Engineer: The target is a peptidase A2 domain-containing protein from Bacteroidota, possibly just one domain of it: MTSLKLIQLNFSTGGYNLLARVIINGKPALFLVDTGSAQTVLDTDHMQKFVSQTELKRNARKNLAPGSTSVYSYIANIETLEIGSIVIKDYKATAVDLSHINRAFRGMGNPQVDGLLGCDLLRHCKATLKFEERVLELGALVEPTEAAQNAIIE

The starting design is a 73-residue minibinder: SELEKEYKRAMEEELRDYRDHVEEIVRRYRESGDDSEEGKKKFKEQLAEALFDVSRQLIIIEINYLFAVAQNN

Folding the sequences together gives this model.
Amino acid sequence: MTSLKLIQLNFSTGGYNLLARVIINGKPALFLVDTGSAQTVLDTDHMQKFVSQTELKRNARKNLAPGSTSVYSYIANIETLEIGSIVIKDYKATAVDLSHINRAFRGMGNPQVDGLLGCDLLRHCKATLKFEERVLELGALVEPTEAAQNAIIE
Amino acid sequence: SELEKEYKRAMEEELRDYRDHVEEIVRRYRESGDDSEEGKKKFKEQLAEALFDVSRQLIIIEINYLFAVAQNN
């Protein structure tokens, strides 16, 4: 079991949005905790901080951007993802453009985020979000990263 | 595809809701007549929060669509 202290964002309407400090390939990253997101994702522009070379493949499926929305899908292999004391190895992260979130955060005086921490990892880590304490409590039960990704993707 | 149609419909609905929300924020600011620096700052913060709300929803819709497409491969 491990606890991770969270950072509360500035919101004038009283919204509760929390950031988690994680470590990606040995480098610190800031993730928005988002129970509404099915997957954990990295920001397209920020991911080069964590993946040392252009091993990324742009998804060639133009059909992934229907209508007026441009959706680019990159896959990055994250060798080591640390969330508190939990270490996830060989996590395959989808990259999504978070520039508009970060633009809004600048307008509110909030820090920039590198990604969203989604349900796939929150459920795998058996996370409990404690709002009053601003803590993400994690069950450090299972070690294998491949099992975690397979179970979440299924 | 049916997944793609649902995705487009959800995106359009969120963008429409965003436009309506922004129009309401602008309308209230105009009607307030508050030209103070505090009033301008509050107005800008409300617009930034509206942008965050829609941006987060659009990203969630996109992520869930990509996940659903991967499940159907």

Where do they meet?

Analyst: The binder's second helix runs from the target's Phe11–Thr13 segment, across a hydrophobic patch around Leu32, Ile101 and Phe105, to the Asp34–Gln39 loop. All structures and effects on binding here come from prediction, not laboratory measurement. Replacements are always in the binder, and the partners they touch belong to the target. Each candidate is compared with the template, the best design so far.

Engineer: Ser55 rests against the target's His100, and Arg56 forms a salt bridge with Asp34. Would you expect Ser55→Ala with Arg56→Lys to help engagement?

Analyst: No, the pair is predicted to hinder it, so the template stays. Ala55 touches His100 and Ile101, while Lys56 only grazes Asp34. The salt bridge goes, but neither replacement can be blamed individually.

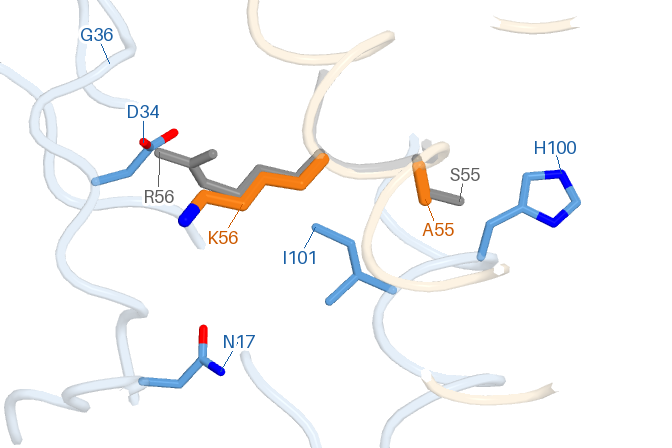
Ser55→Ala and Arg56→Lys near the target's Asp34, His100 and Ile101, with old side chains gray, new ones orange and target residues blue. These views use one predicted model apiece and draw its polar contacts as dashes; some don't hold up in repeat predictions, and the text doesn't count them.

Engineer: Glu49 lies against Phe11 and Met108 and hydrogen-bonds to Ser12 and Thr13, backbone included. Leu66 touches the target's Leu64 and Val71. Do Glu49→Ala and Leu66→Phe make the binder less effective?

Analyst: Yes, less effective in the prediction, and both are dropped. Phe66 shifts to Tyr72. Ala49 has no side-chain group for those hydrogen bonds, a plausible cause.

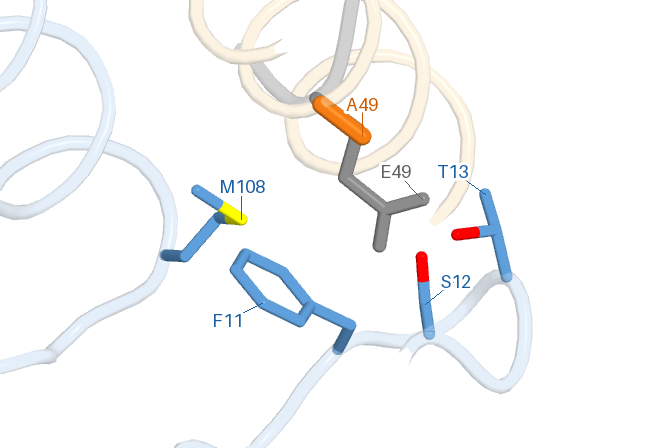
Glu49→Ala beside the target's Phe11, Ser12, Thr13 and Met108.

Engineer: Glu4 brushes the target's Asn63, Leu51 meets Arg103 and Ala104, and Phe67 meets Gln39. Is Glu4→Asp with Leu51→Met and Phe67→His an improvement or a regression?

Analyst: Neither; predicted binding is on par, so the template stands. Asp4 makes no lasting contact, Met51 keeps only Ala104, and His67 touches Ala38 and hydrogen-bonds to Gln39. Gains and losses may cancel.

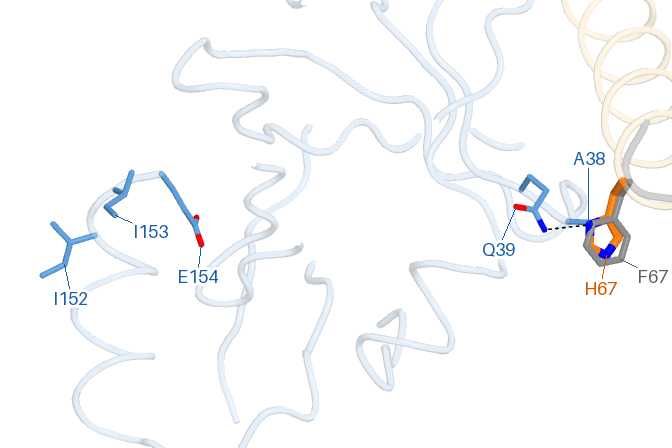
Phe67→His near the target's Ala38 and Gln39.

Engineer: Val54 has no stable partner, while Ile59 touches Val96, Leu98 and Ile101. With Val54→Lys and Ile59→Val, does the binder hold on as well?

Analyst: Yes, even better as modelled, and this becomes the template. Lys54 also stays off the target, and Val59 keeps Leu98 and Ile101. Lysine may suit an exposed position, but the contacts don't explain the gain.

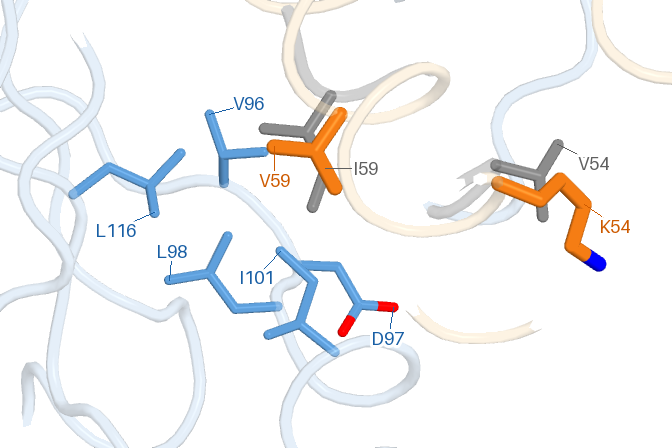
Val54→Lys and Ile59→Val, shown with the target's Val96, Leu98 and Ile101.

Engineer: Glu49 still bonds to Ser12 and Thr13, and Phe67 now covers Ala38 and Gln39. Is Glu49→Gly with Phe67→Leu an upgrade?

Analyst: No, a large predicted downgrade, and it is discarded. Both new residues merely skim the target, and the binder's Asn64 loses its hydrogen bonds to the Gly36 and Ala38 backbone. Both ends of the interface seem to loosen, and glycine may also destabilize the helix.

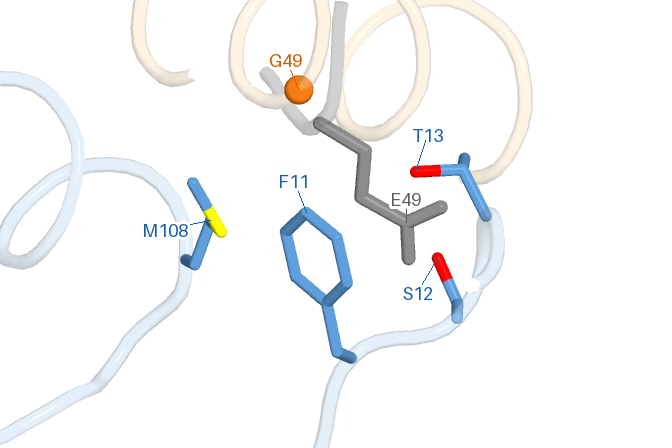
Glu49→Gly beside the target's Phe11, Ser12, Thr13 and Met108.

Engineer: Glu45 grazes Ser12, near Glu49's hydrogen bonds. Do Glu45→Lys and Glu49→Gln make the binder less sticky?

Analyst: Yes, it is computed to be less sticky, so neither stays. Lys45 brushes Gly107 and Met108. Gln49 bonds to Thr13 but loses Ser12 and the backbone bonds. A carboxylate probably suits this loop's donors better than an amide, though Lys45 may contribute.

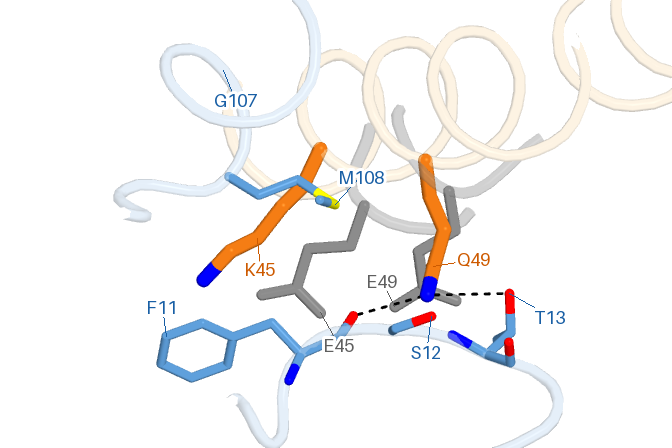
Glu45→Lys and Glu49→Gln near the target's Ser12, Thr13, Gly107 and Met108.

Engineer: Tyr7 touches the target's Ala65 and bonds to its Pro66 backbone, Glu49 holds Ser12 and Thr13, and Ile63 sits against Gln39, Val41 and Val96. Should Tyr7→Phe, Glu49→Thr and Ile63→Asp help engagement?

Analyst: No, they are predicted to hinder it severely, and the template remains. The binder cannot be placed reliably, so new contacts are unknown. Shortening residue 49 and putting a charge against valines are both plausible causes.

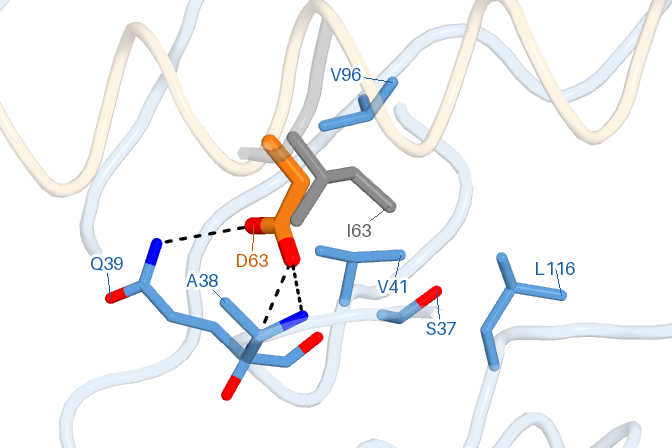
Ile63→Asp, shown with the target's Gln39, Val41 and Val96.

Engineer: Ala48 touches Met108. Does Ala48→Tyr render the binder less effective?

Analyst: No, more effective by prediction, and it joins the template. Tyr48 lies against both Gly107 and Met108. Glycine leaves the surface of that target helix open, which probably gives a flat ring somewhere to rest.

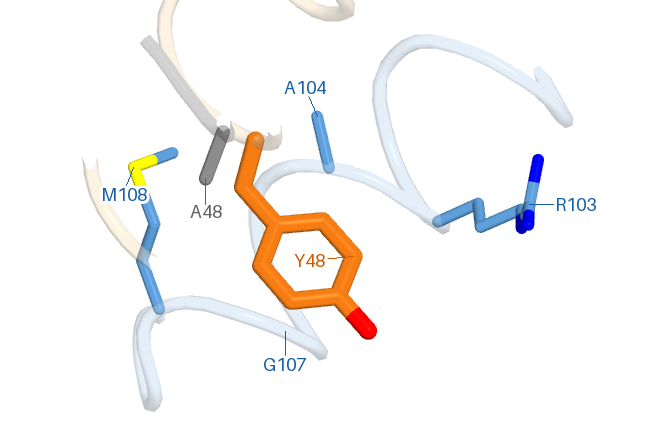
Ala48→Tyr beside the target's Gly107 and Met108.

Engineer: Leu51 contacts Arg103 and Ala104, Ser55 contacts His100 and Ile101, and Phe67 contacts Ala38 and Gln39. Are Leu51→Phe, Ser55→Ala and Phe67→Val together an improvement or a regression?

Analyst: A predicted improvement, and all three carry forward. Phe51 adds His100, Ala55 keeps serine's partners, and Val67 retains Gln39. Broader coverage of the target helix may help, as may alanine's preference for helices, but the credit cannot be divided.

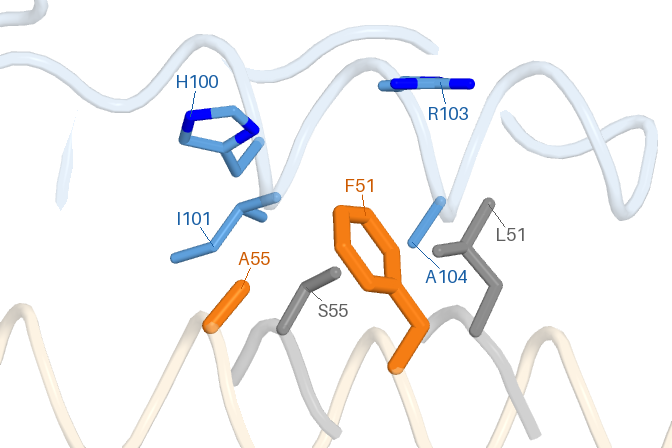
Leu51→Phe and Ser55→Ala against the target's His100, Ile101, Arg103 and Ala104.

Engineer: Ile63 sits against Gln39 and Val41. Does the Ile63→Phe variant hold on as well?

Analyst: No, its predicted hold is far weaker, and isoleucine stays. No trustworthy placement emerges. Since phenylalanine is also hydrophobic, the likely problem is a ring too bulky for the space.

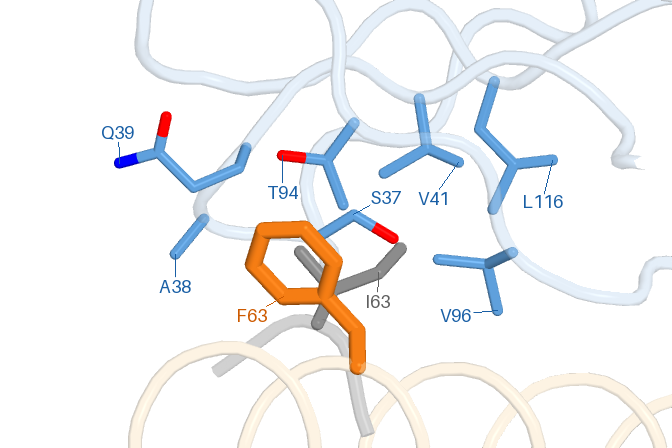
Ile63→Phe, shown with the target's Gln39, Val41 and Val96.

Engineer: Tyr7 now lacks a lasting partner, and Arg56 pairs with Asp34. Is Tyr7→Phe with Arg56→Leu an upgrade?

Analyst: No, more of a sidegrade in the prediction, so neither is kept. Phe7 stays off the target, while Leu56 meets Leu32 and Ile101. Hydrophobic contact may make up for the salt bridge.

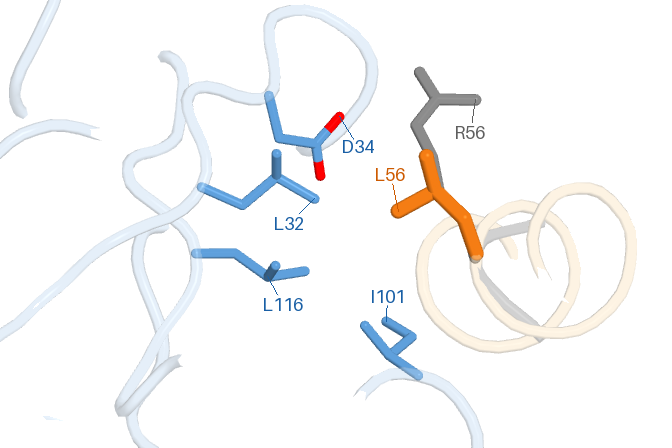
Arg56→Leu near the target's Leu32, Asp34 and Ile101.

Engineer: Phe52 nestles among Phe11, Asn17, Leu32, Ile101, Ala104, Phe105 and Met108. Glu62 grazes the target's Asn63, Val71 and Val96. Do Phe52→Leu and Glu62→Met make the binder less sticky?

Analyst: Yes, much less sticky as modelled, and both are dropped. Met62 settles against Val71 and Val96, but Leu52 loses Asn17, Leu32 and Met108. An underfilled pocket is the likelier cause.

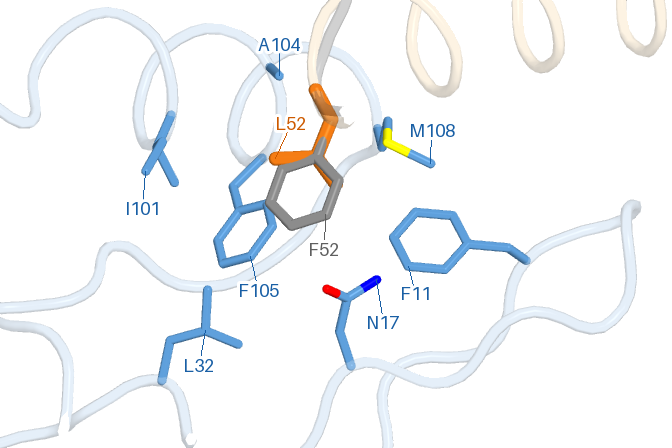
Phe52→Leu among the target's Phe11, Leu32, Ile101, Phe105 and Met108.

Engineer: Arg56 still pairs with Asp34. Would you expect Arg56→Lys alone to help?

Analyst: No, predicted engagement seems unaffected, and arginine stays. Lys56 touches Leu32 and forms no salt bridge, so that bridge looks dispensable here. Both this replacement and Ser55→Ala are now present, and the contacts don't explain why they fare poorly together in the starting design.

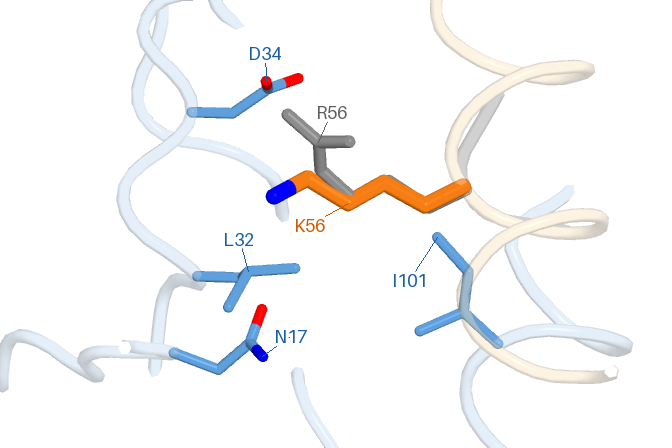
Arg56→Lys near the target's Leu32 and Asp34.

Engineer: Asp53 only brushes Phe11, and Leu66 now only brushes Thr94. Do Asp53→Ile and Leu66→Asn render the binder less effective?

Analyst: No, they are predicted to make it more effective, and both enter the template. Ile53 remains marginal, while Asn66 touches Tyr72 and hydrogen-bonds to the target's Ser68 and Ala65 backbone. An amide plausibly suits this loop's polar groups, though Ile53 could also contribute.

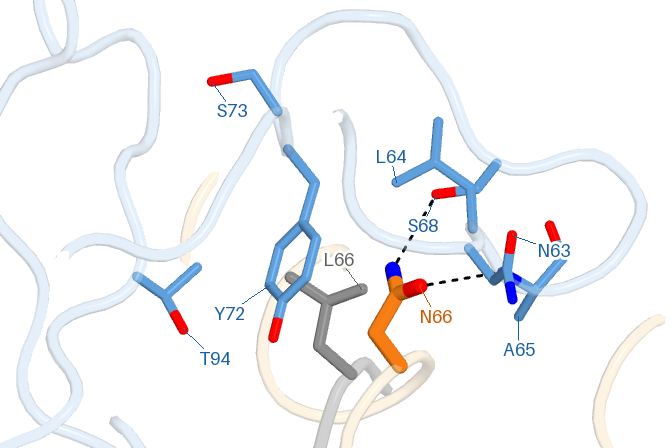
Leu66→Asn beside the target's Ala65, Ser68 and Tyr72.

Engineer: Glu62 now hydrogen-bonds to Ser68 and Thr69 and touches Val71. Is Glu62→Met alone an improvement or a regression?

Analyst: Neither; it is predicted to perform on par, so glutamate stays. Met62 trades those bonds for hydrophobic contact with the target's Leu64, Val71 and Val96. That tolerance points to Phe52→Leu as the trouble in their shared candidate, although the template differs.

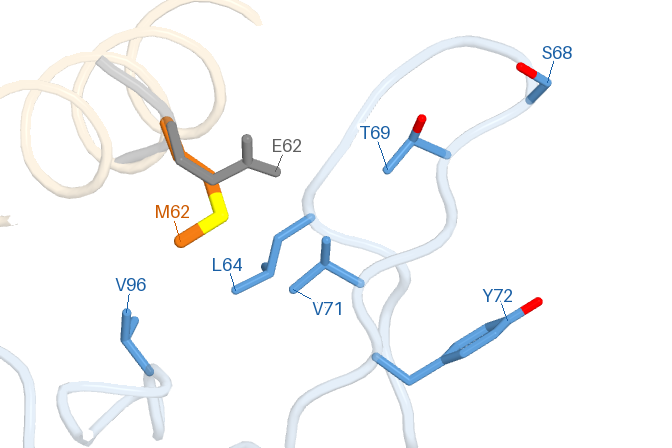
Glu62→Met near the target's Leu64, Ser68, Thr69, Val71 and Val96.

Engineer: Phe52 still fills the pocket around Phe11, Leu32 and Phe105. Does the Phe52→Arg variant hold on as well?

Analyst: No, far less well in the prediction, and it is discarded. Arg52 bonds to Asn17 but loses Leu32, Ile101 and Met108, and the binder's Glu49 lets go of Ser12. A hydrogen bond probably cannot repay putting a charge in this oily pocket.

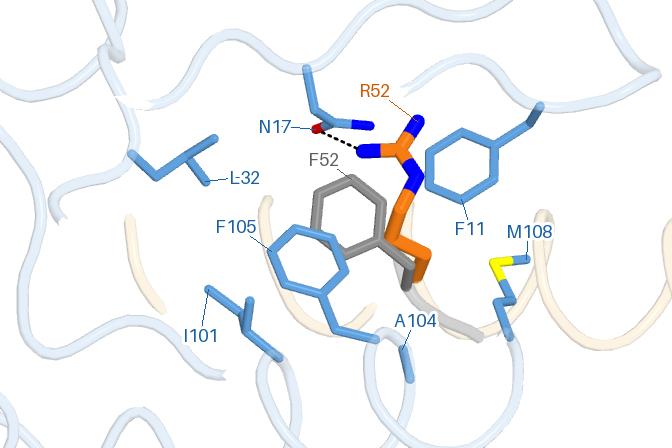
Phe52→Arg among the target's Phe11, Asn17, Leu32, Ile101 and Phe105.

Engineer: Glu45 makes only glancing contact with Ser12. Is Glu45→Leu an upgrade?

Analyst: Yes, a predicted upgrade, and it is kept. Leu45 rests against Ser12 and Met108, probably extending the hydrophobic cover over the methionine. The binder's Glu49 loses its bond to Thr13 but keeps Ser12.

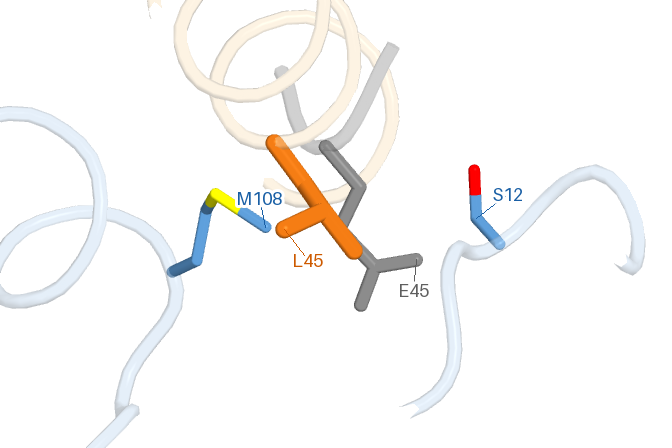
Glu45→Leu beside the target's Ser12 and Met108.

Engineer: Which design is best overall?

Analyst: That last candidate, with a confidently modelled interface and far better predicted binding than the start. It carries Glu45→Leu, Ala48→Tyr, Leu51→Phe, Asp53→Ile, Val54→Lys, Ser55→Ala, Ile59→Val, Leu66→Asn and Phe67→Val.

Its sequence is: SELEKEYKRAMEEELRDYRDHVEEIVRRYRESGDDSEEGKKKFKLQLYEAFFIKARQLVIIEINYNVAVAQNN

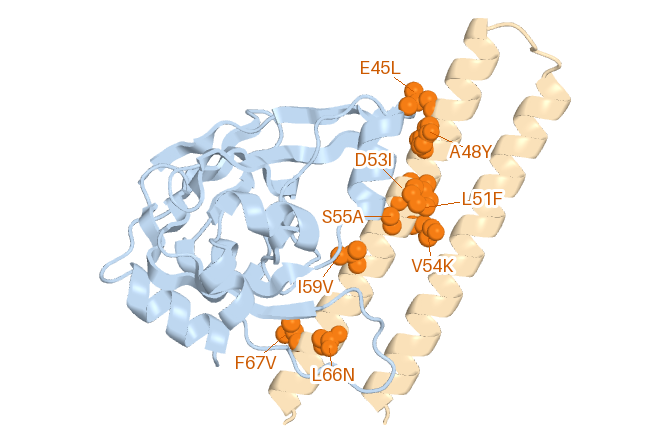
The final complex, with the target pale blue, the binder pale orange and side chains that differ from the start as orange spheres.

Engineer: What does this target want from a binder?

Analyst: The predictions favor phenylalanine at binder position 52 to fill the hydrophobic pocket, and a compact hydrophobic residue, isoleucine, at 63 against Val41. They favor glutamate at 49 for bonding to Ser12: every candidate without it fares worse, although each carries other replacements too.

Around these anchors, they favor leucine at 45 and tyrosine at 48, by the target's Met108 and Gly107. Phe51, Ala55 and Val59 along the target's helix, and Asn66 against its Ala65–Tyr72 loop, also belong to favored designs, with credit shared. Positions 56 and 62 appear to accept either polar or hydrophobic side chains.

The predictions argue against a smaller or charged residue at 52, a bulky ring and probably a charge at 63, and giving up the carboxylate at 49.